Scientist: A tryptophan sits on a loop at this site, with two arginines, a tyrosine and a phenylalanine among its neighbours. The target is a phosphotyrosine protein phosphatase I domain-containing protein from mosquitoes (Culicidae), possibly just one domain of it.

The target sequence is: MKVLFVCIGNSCRSPMAESVLKSMASEHGLTDWYVDSAALREWNVGRGPEERALAVLAEHGLTSDHVGRLIRADDFRQFDYVFGMDESNVADLLHRAPVDGRAKIELLGNYRGKELDRIIIDPYFEHGIHGFRRCFDQIMICCANFIKTHGRTGQ

The starting design, a 69-residue minibinder, is: NKESKKMLRRLLWYYRSLRAELQEAQRRLRAGIEPKAARTHIKIVQHDMRQQRRKIRRLRAYIAREAAQ

Predicted structure:
Amino acid sequence: MKVLFVCIGNSCRSPMAESVLKSMASEHGLTDWYVDSAALREWNVGRGPEERALAVLAEHGLTSDHVGRLIRADDFRQFDYVFGMDESNVADLLHRAPVDGRAKIELLGNYRGKELDRIIIDPYFEHGIHGFRRCFDQIMICCANFIKTHGRTGQ
Amino acid sequence: NKESKKMLRRLLWYYRSLRAELQEAQRRLRAGIEPKAARTHIKIVQHDMRQQRRKIRRLRAYIAREAAQ
């Protein structure tokens, strides 16, 4: 299984999702899973994740050494899933996807279960850490449900 | 308040970046280069620009409220 998480800047939501799914996959013995993240814009290319994203990961014993990068056409050929965090991300991904792309493009929030918002809202302009903790909680639930759905089949 | 002003400067830079992207997509449309793709690209960038403007407006209001205290 190859999973790519995408947000507009690759500094907040997508690096958190990458770290969460990597950790969960490891805990479930899914050693053949490959997880990465990428950006729709060049704004943070070459930089690590935003400080508040790193702080929330640390609260849960997680880290990220991810370096921000742009999504490439070949990502749609190599990955099984390309997840957007919000509807604008998914629209942009569908627009960029090459004709010969094979990745399934959808909202990560489609794996939220019944009771949570489907959209993982960009926390960047919110003051403090609360918005980042909210995103982390949404990501945790979605990644757990994703593994529950796919972790038994296709190992 | 120093962190809020730094955040505002980054949001303004993101907005200018999106504006340049919009202008390039509009040039492609006028030149007839992949016009359906260019129209879709314009819509995506315009949406992103509206979201960034909302963030900028909210942050400016926050900075103004803090300065009045």
């Amino acid at each position: 299984m190859k999973v790519l998480f995408v947000c507009i800047g690759n500094s907040c939501r997508s690096p958190m999702a990458e770290s969460v799914l990597k950790s969960m996959a490891s805990e479930h013995g899914l050693t053949d899973w490959y997880v990465d993240s990428a950006a729709l814009r060049e704004w943070n290319v070459g930089r690590g994740p935003e400080e508040r994203a790193l702080a929330v990961l640390a609260e849960h014993g997680l880290t990220s050494d991810h370096v921000g990068r742009l999504i490439r056409a070949d990502d749609f050929r190599q990955f099984d899933y390309v997840f957007g965090m919000d509807e604008s991300n998914v629209a942009d991904l569908l627009h960029r996807a090459p004709v010969d792309g094979r990745a399934k493009i959808e909202l990560l929030g489609n794996y939220r279960g019944k009771e949570l918002d489907r959209i993982i809202i960009d926390p960047y302009f919110e003051h403090g850490i609360h918005g980042f903790r909210r995103c982390f909680d949404q990501i945790m639930i979605c990644c757990a449900n994703f593994i529950k759905t796919h972790g038994r089949t296709g190992q | 308040n120093k962190e809020s002003k730094k955040m505002l400067r980054r949001l303004l830079w993101y907005y200018r970046s999106l504006r340049a992207e919009l202008q390039e997509a509009q040039r492609r449309l006028r030149a007839g280069i992949e016009p359906k793709a260019a129209r879709t690209h314009i819509k995506i960038v315009q949406h992103d620009m509206r979201q960034q403007r909302r963030k900028i407006r909210r942050l400016r209001a926050y900075i103004a409220r803090e300065a009045a205290q």

How do they meet?

Colleague: The binder's first helix lies mainly against the target loop carrying Arg41, Trp43 and Asn44. Its second helix runs from the target's His95 past Ser88 to Phe125 and His127. However believable they look, these structures and binding effects are all computed, not measured. Each design is made from the best so far, the incumbent, and compared with it.

Scientist: What does R10M do? In the first helix, the binder's Arg10 hydrogen-bonds to target Asn44 but sits near the like charge of target Arg47.

Colleague: Predicted affinity falls sharply, so the start remains the incumbent. The variant has no reliable pose, which leaves no contacts to explain the fall.

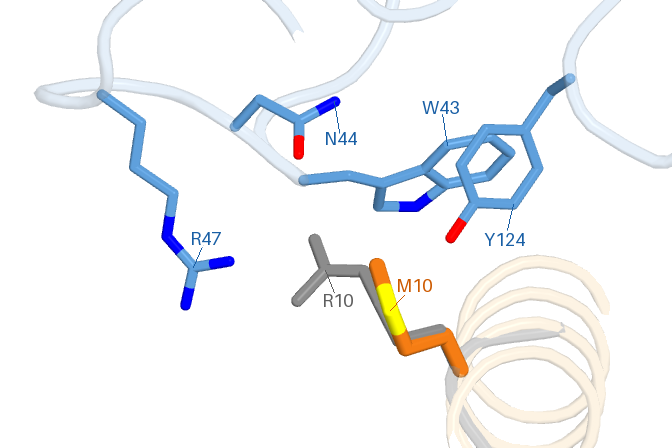
R10M is laid onto the earlier design's pose, with the old side chain gray, the new one orange, and target Trp43, Asn44, Arg47 and Tyr124 blue. Dashes in these pictures mark polar contacts in a single prediction; the text follows the consensus of the predictions, so the two can differ.

Scientist: One turn along, the binder's Tyr14 rests against target Trp43. How does Y14M fare?

Colleague: It ranks better and becomes the incumbent. Met14 still lies against Trp43, and the binder's Arg10 gains a hydrogen bond to that tryptophan's backbone. A flexible methionine may fit around the indole more easily than a rigid ring does, letting the helix settle against the loop.

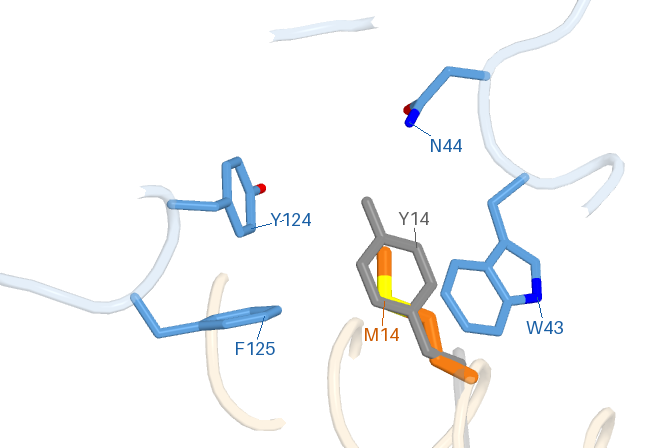
Y14M is shown with target Trp43, Asn44, Tyr124 and Phe125.

Scientist: The binder's Glu21 lies along target Arg41 and forms a salt bridge with it. What about E21R?

Colleague: That design ranks far worse and is set aside. No dependable pose emerges, but the likely cause is that a pair of opposite charges becomes a pair of positive ones, turning attraction into repulsion.

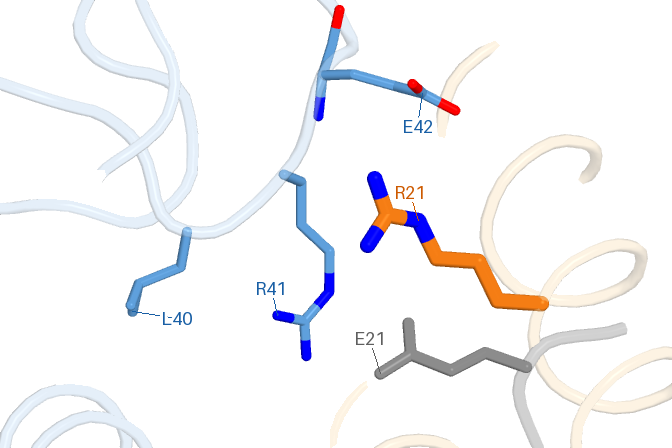
E21R appears beside target Leu40, Arg41 and Glu42.

Scientist: From the second helix, binder Asp48 also pairs with target Arg41, while hydrogen-bonding to Ser88 and sitting near the like-charged Asp92. What happens with D48G?

Colleague: It is predicted to weaken binding greatly. Gly48 makes no consistent contact with the target. Losing the salt bridge and hydrogen bond probably outweighs any relief from repulsion, and glycine may also loosen the helix.

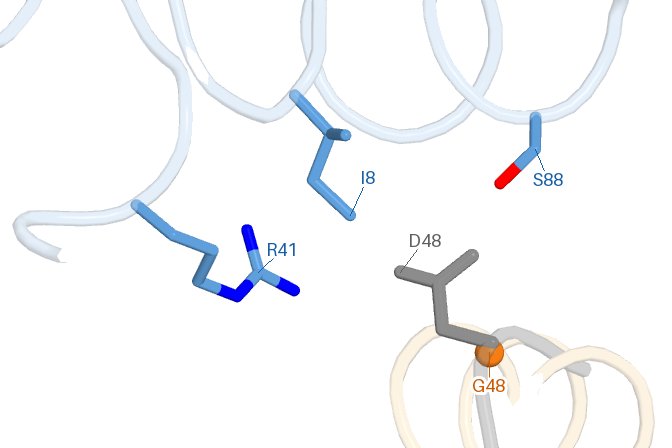
D48G is drawn with target Ile8, Arg41 and Ser88.

Scientist: Further along that helix, Lys55 forms a salt bridge with target Asp122 and leans on Phe125. How does K55H compare?

Colleague: It outperforms the incumbent in silico and is carried forward with Y14M. His55 keeps the Phe125 contact without the salt bridge, and the binder's Met7 loses its own contact with Phe125. Perhaps a compact ring suits that aromatic surface better than a mobile lysine, but the contacts alone do not account for the gain.

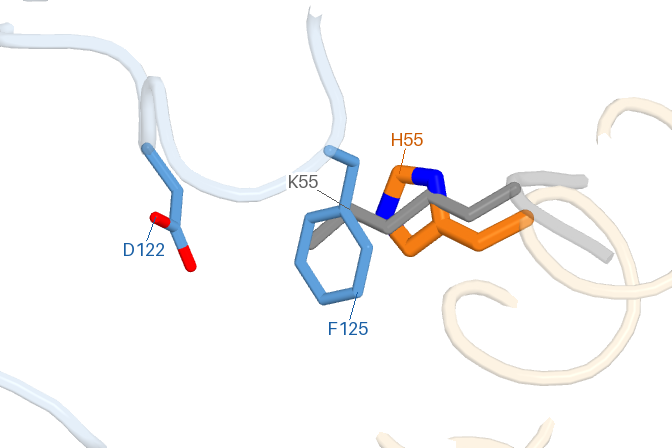
K55H is shown next to target Asp122 and Phe125.

Scientist: In this incumbent, the binder's Leu11 touches target Phe125 from the first helix. What does L11M do?

Colleague: Predicted affinity stays about level, so leucine is retained. Met11 meets the same ring, which suggests that either of these similarly sized hydrophobic side chains can cover it.

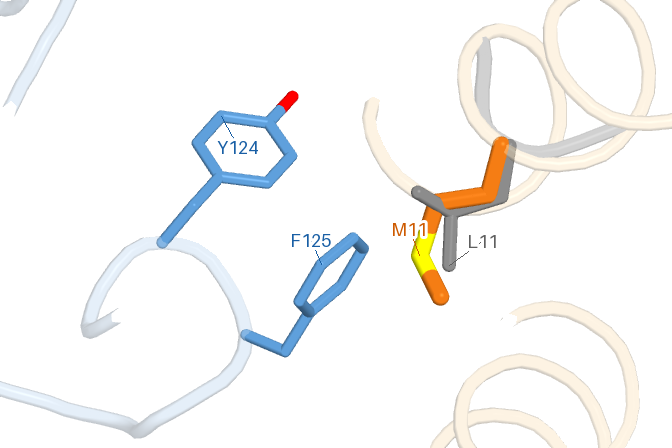
L11M appears with target Tyr124 and Phe125.

Scientist: The binder's Arg10 now hydrogen-bonds to both Asn44 and the Trp43 backbone on the target. And R10K?

Colleague: It ranks about the same, and arginine stays. Lys10 keeps the bond to Asn44 and remains near target Arg47, but loses the backbone bond. That bond therefore seems to contribute little by itself.

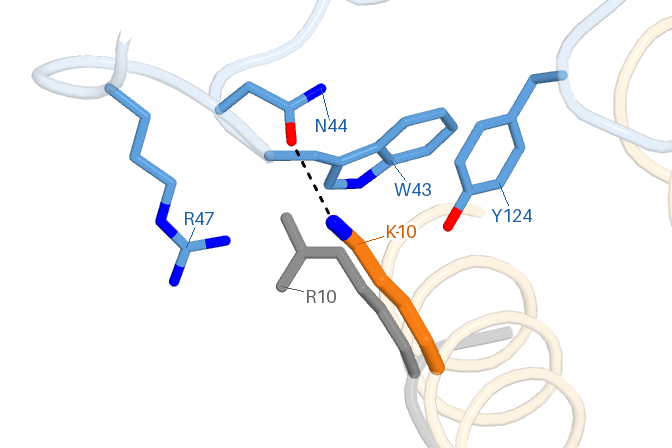
R10K is drawn among target Trp43, Asn44, Arg47 and Tyr124.

Scientist: His47, in the binder's second helix, only grazes target Ser88. What comes of H47Y?

Colleague: The ranking hardly moves, and the incumbent stands. Tyr47 makes fuller contact with Ser88, but a small polar serine probably offers an aromatic ring little surface worth burying.

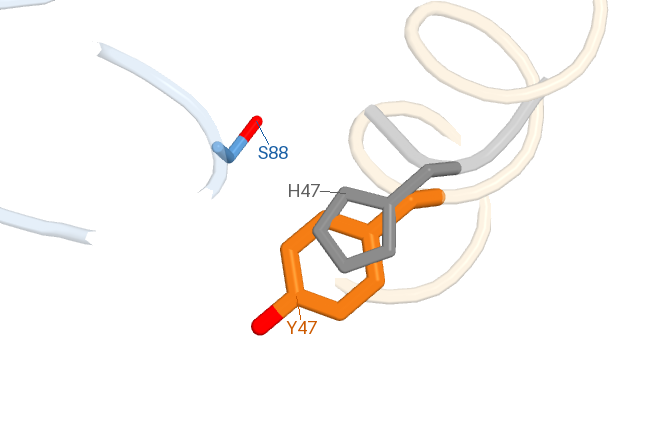
H47Y is shown beside target Ser88.

Scientist: Next door is binder Asp48, with its salt bridge to target Arg41 and hydrogen bond to Ser88. How does D48Y do?

Colleague: It underperforms in silico. Tyr48 presses against the target's Ile8, Arg41 and Ser88, and hydrogen-bonds to Asp92 and the Ser88 backbone. Binder Ile44 also picks up target Ala91, while binder Leu18 loses Arg41. The new contacts may explain why the penalty is milder than with glycine, but they apparently cannot replace a negative charge beside Arg41.

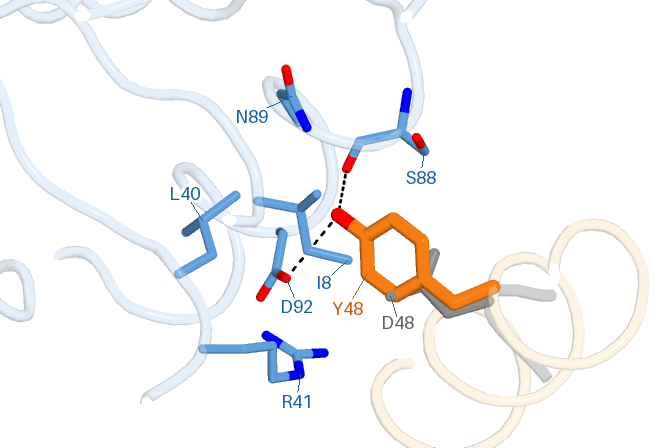
D48Y appears with target Ile8, Arg41, Ser88 and Asp92.

Scientist: In the first helix, the binder's Ser17 hydrogen-bonds to target Trp43. What is the effect of S17K?

Colleague: Predicted affinity falls, so serine stays. Lys17 lies against target Glu42 and forms a salt bridge with it, while the bond to Trp43 disappears. A flexible ion pair competing with water may be worth less than a short side chain bonded to the tryptophan.

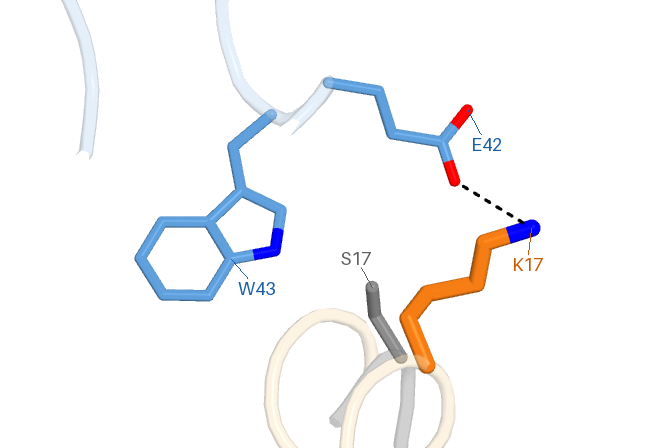
S17K is drawn with target Glu42 and Trp43.

Scientist: Arg65, near the end of the binder's second helix, has no persistent contact with the target. What about R65K?

Colleague: Predicted binding is essentially unchanged, and the substitution is not kept. Lys65 finds no lasting partner either, as one might expect of a conservative swap away from the interface. Binder Ile44 gains a contact with target Ala91, to no evident benefit.

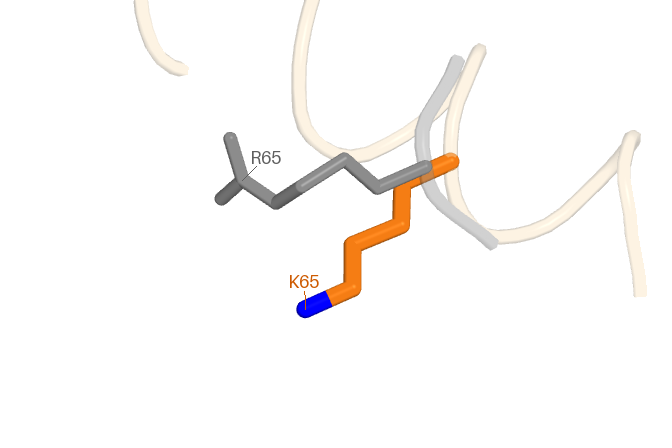
R65K is shown with no target residue close enough to draw.

Scientist: How does E21Y fare, given that binder Glu21 both rests on target Arg41 and pairs with its charge?

Colleague: Predicted affinity drops steeply. Tyr21 still lies against Arg41, and it touches and hydrogen-bonds to target Glu42, but the salt bridge is gone. Since arginine and tyrosine both do so poorly here, the missing carboxylate is the simplest shared explanation.

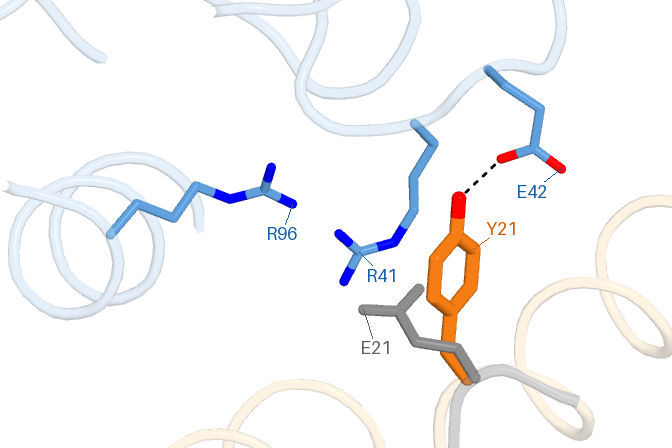
E21Y appears alongside target Arg41, Glu42 and Arg96.

Scientist: And R10A, where the binder's arginine has hydrogen bonds to target Asn44 and the Trp43 backbone?

Colleague: It ranks roughly level with the incumbent, which stays. Ala10 loses both bonds and just brushes target Tyr124, which binder Leu11 now contacts too. That packing, or relief from the charge of target Arg47, may offset the loss. The position evidently can do without a positive charge, so the large fall with methionine, on the starting background, remains unexplained.

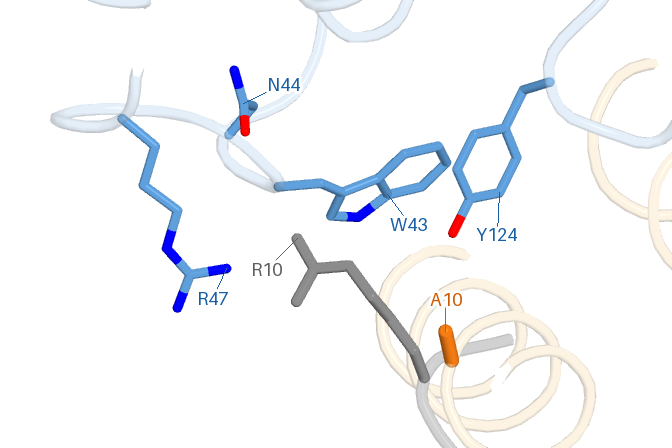
R10A is shown with target Trp43, Asn44, Arg47 and Tyr124.

Scientist: Binder Leu11 sits against target Phe125. What happens with L11K?

Colleague: The design ranks worse. Lys11 still reaches Phe125, and binder Ile44 adds a contact with target Ala91, so the contacts show no obvious loss. Because methionine is tolerated here, the likely cost is putting a charged group against a nonpolar ring, partly out of water.

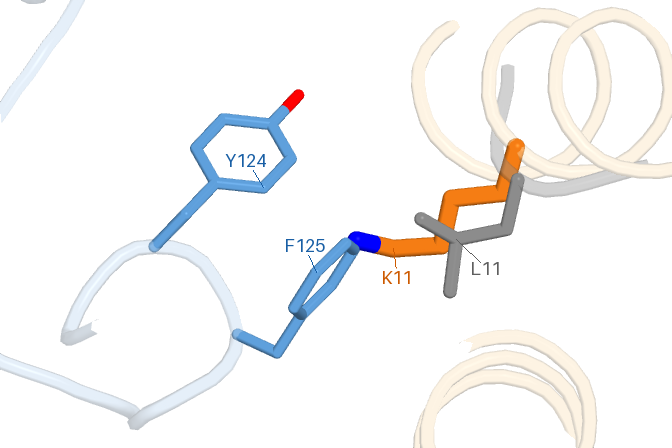
L11K is drawn beside target Tyr124 and Phe125.

Scientist: Leu18, in the binder's first helix, touches both Arg41 and Trp43 of the target. How does L18I compare?

Colleague: It is predicted to weaken binding. Ile18 holds on to Trp43 but loses Arg41. Isoleucine has the same atoms as leucine but branches closer to the backbone, so it probably has the wrong shape to span both residues.

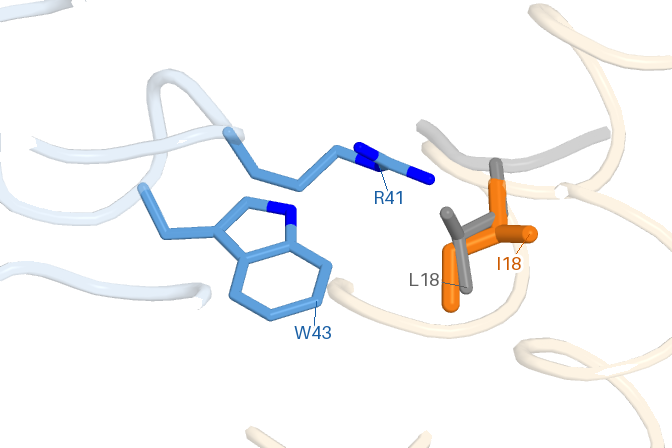
L18I appears with target Arg41 and Trp43.

Scientist: And L18V, replacing that same leucine between target Arg41 and Trp43?

Colleague: This also underperforms in silico, and leucine stays. Val18 contacts only Trp43. Both replacements give up Arg41, which supports the idea that reach matters, although their early branching also makes both less comfortable in a helix.

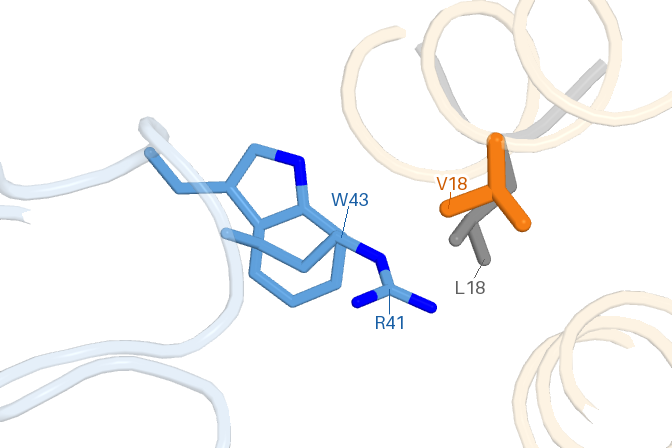
L18V is shown next to target Arg41 and Trp43.

Scientist: In the incumbent's second helix, Tyr62 makes only glancing contact with target His127. What does Y62F do?

Colleague: There is no appreciable change in rank, so tyrosine remains. Phe62 sits more fully against His127, which suggests that neither the hydroxyl nor the closer ring contact matters much at this edge of the site.

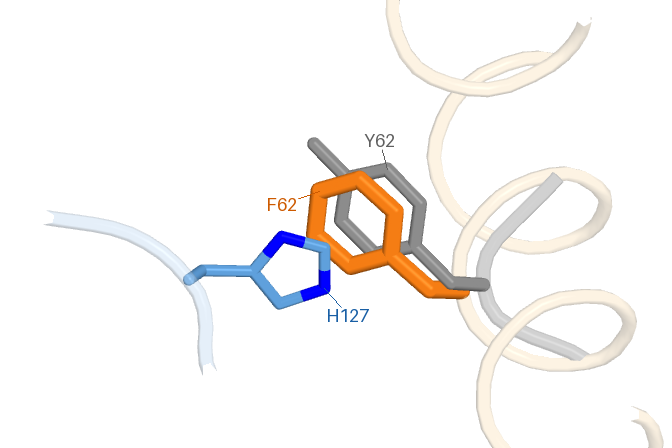
Y62F is drawn with target His127.

Scientist: One turn earlier, the binder's Leu59 has no stable contact with the target. What about L59Q?

Colleague: Predicted affinity rises, and this design becomes the incumbent. Gln59 hydrogen-bonds to target His127. The gain plausibly comes from replacing an idle hydrophobic side chain with an amide that suits a helix and can reach a polar partner.

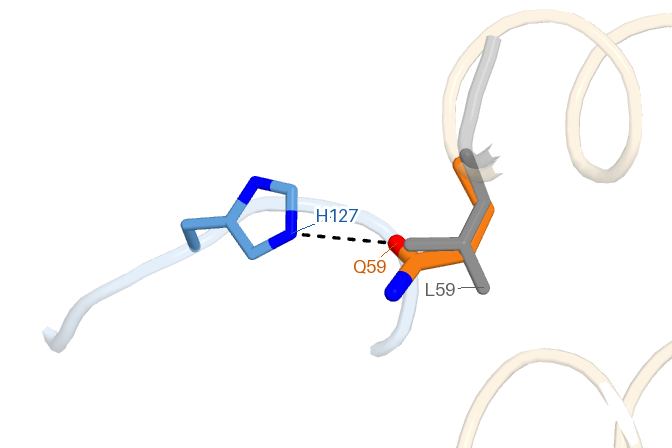
L59Q appears beside target His127.

Scientist: Which design is best overall?

Colleague: The one carrying Y14M+K55H+L59Q. It ranks far better than the start, and its interface is predicted with confidence. In that model, the binder's Met7 and Met14 also touch target Tyr124, and its Arg10 hydrogen-bonds to the same residue.

Its sequence is: NKESKKMLRRLLWMYRSLRAELQEAQRRLRAGIEPKAARTHIKIVQHDMRQQRRHIRRQRAYIAREAAQ

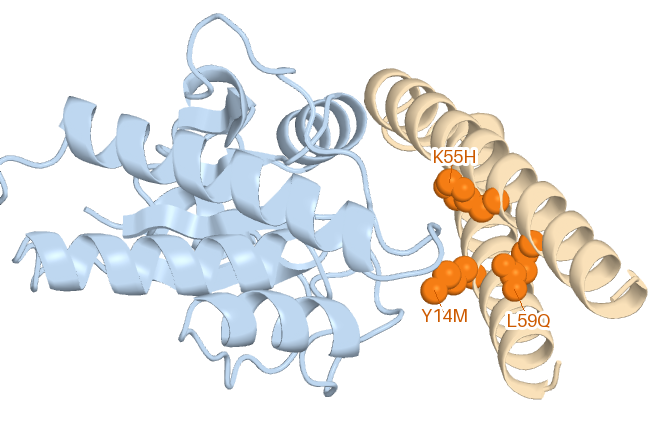
The whole final complex shows the target in pale blue and the binder in pale orange, with the Y14M+K55H+L59Q side chains as orange spheres.

Scientist: So what does this target want from a binder?

Colleague: Above all, the predictions favor surrounding target Arg41 with two acidic side chains, binder Glu21 and Asp48, plus a leucine at 18 that spans Arg41 and Trp43. Around that tryptophan they favor methionine over tyrosine at binder position 14, and a small hydrogen-bonding serine at 17. At the target's Phe125 and His127, they favor a hydrophobic residue at 11, histidine at 55 and glutamine at 59. The binder's Trp13 also contacts target Trp43, and its Thr40, His41 and Ile44 meet target His95, but no substitution tests them.

Scientist: And what should a designer avoid?

Colleague: The predictions disfavor removing either acid, putting isoleucine or valine at binder position 18, and placing lysine at 11 or 17. Positions 47, 62 and 65 tolerate the swaps tried, and position 10 accepts lysine or alanine, though methionine there calls for caution. Extra contacts alone are a poor guide: the favored designs keep both salt bridges to target Arg41 while adjusting the fit around the nearby aromatic rings.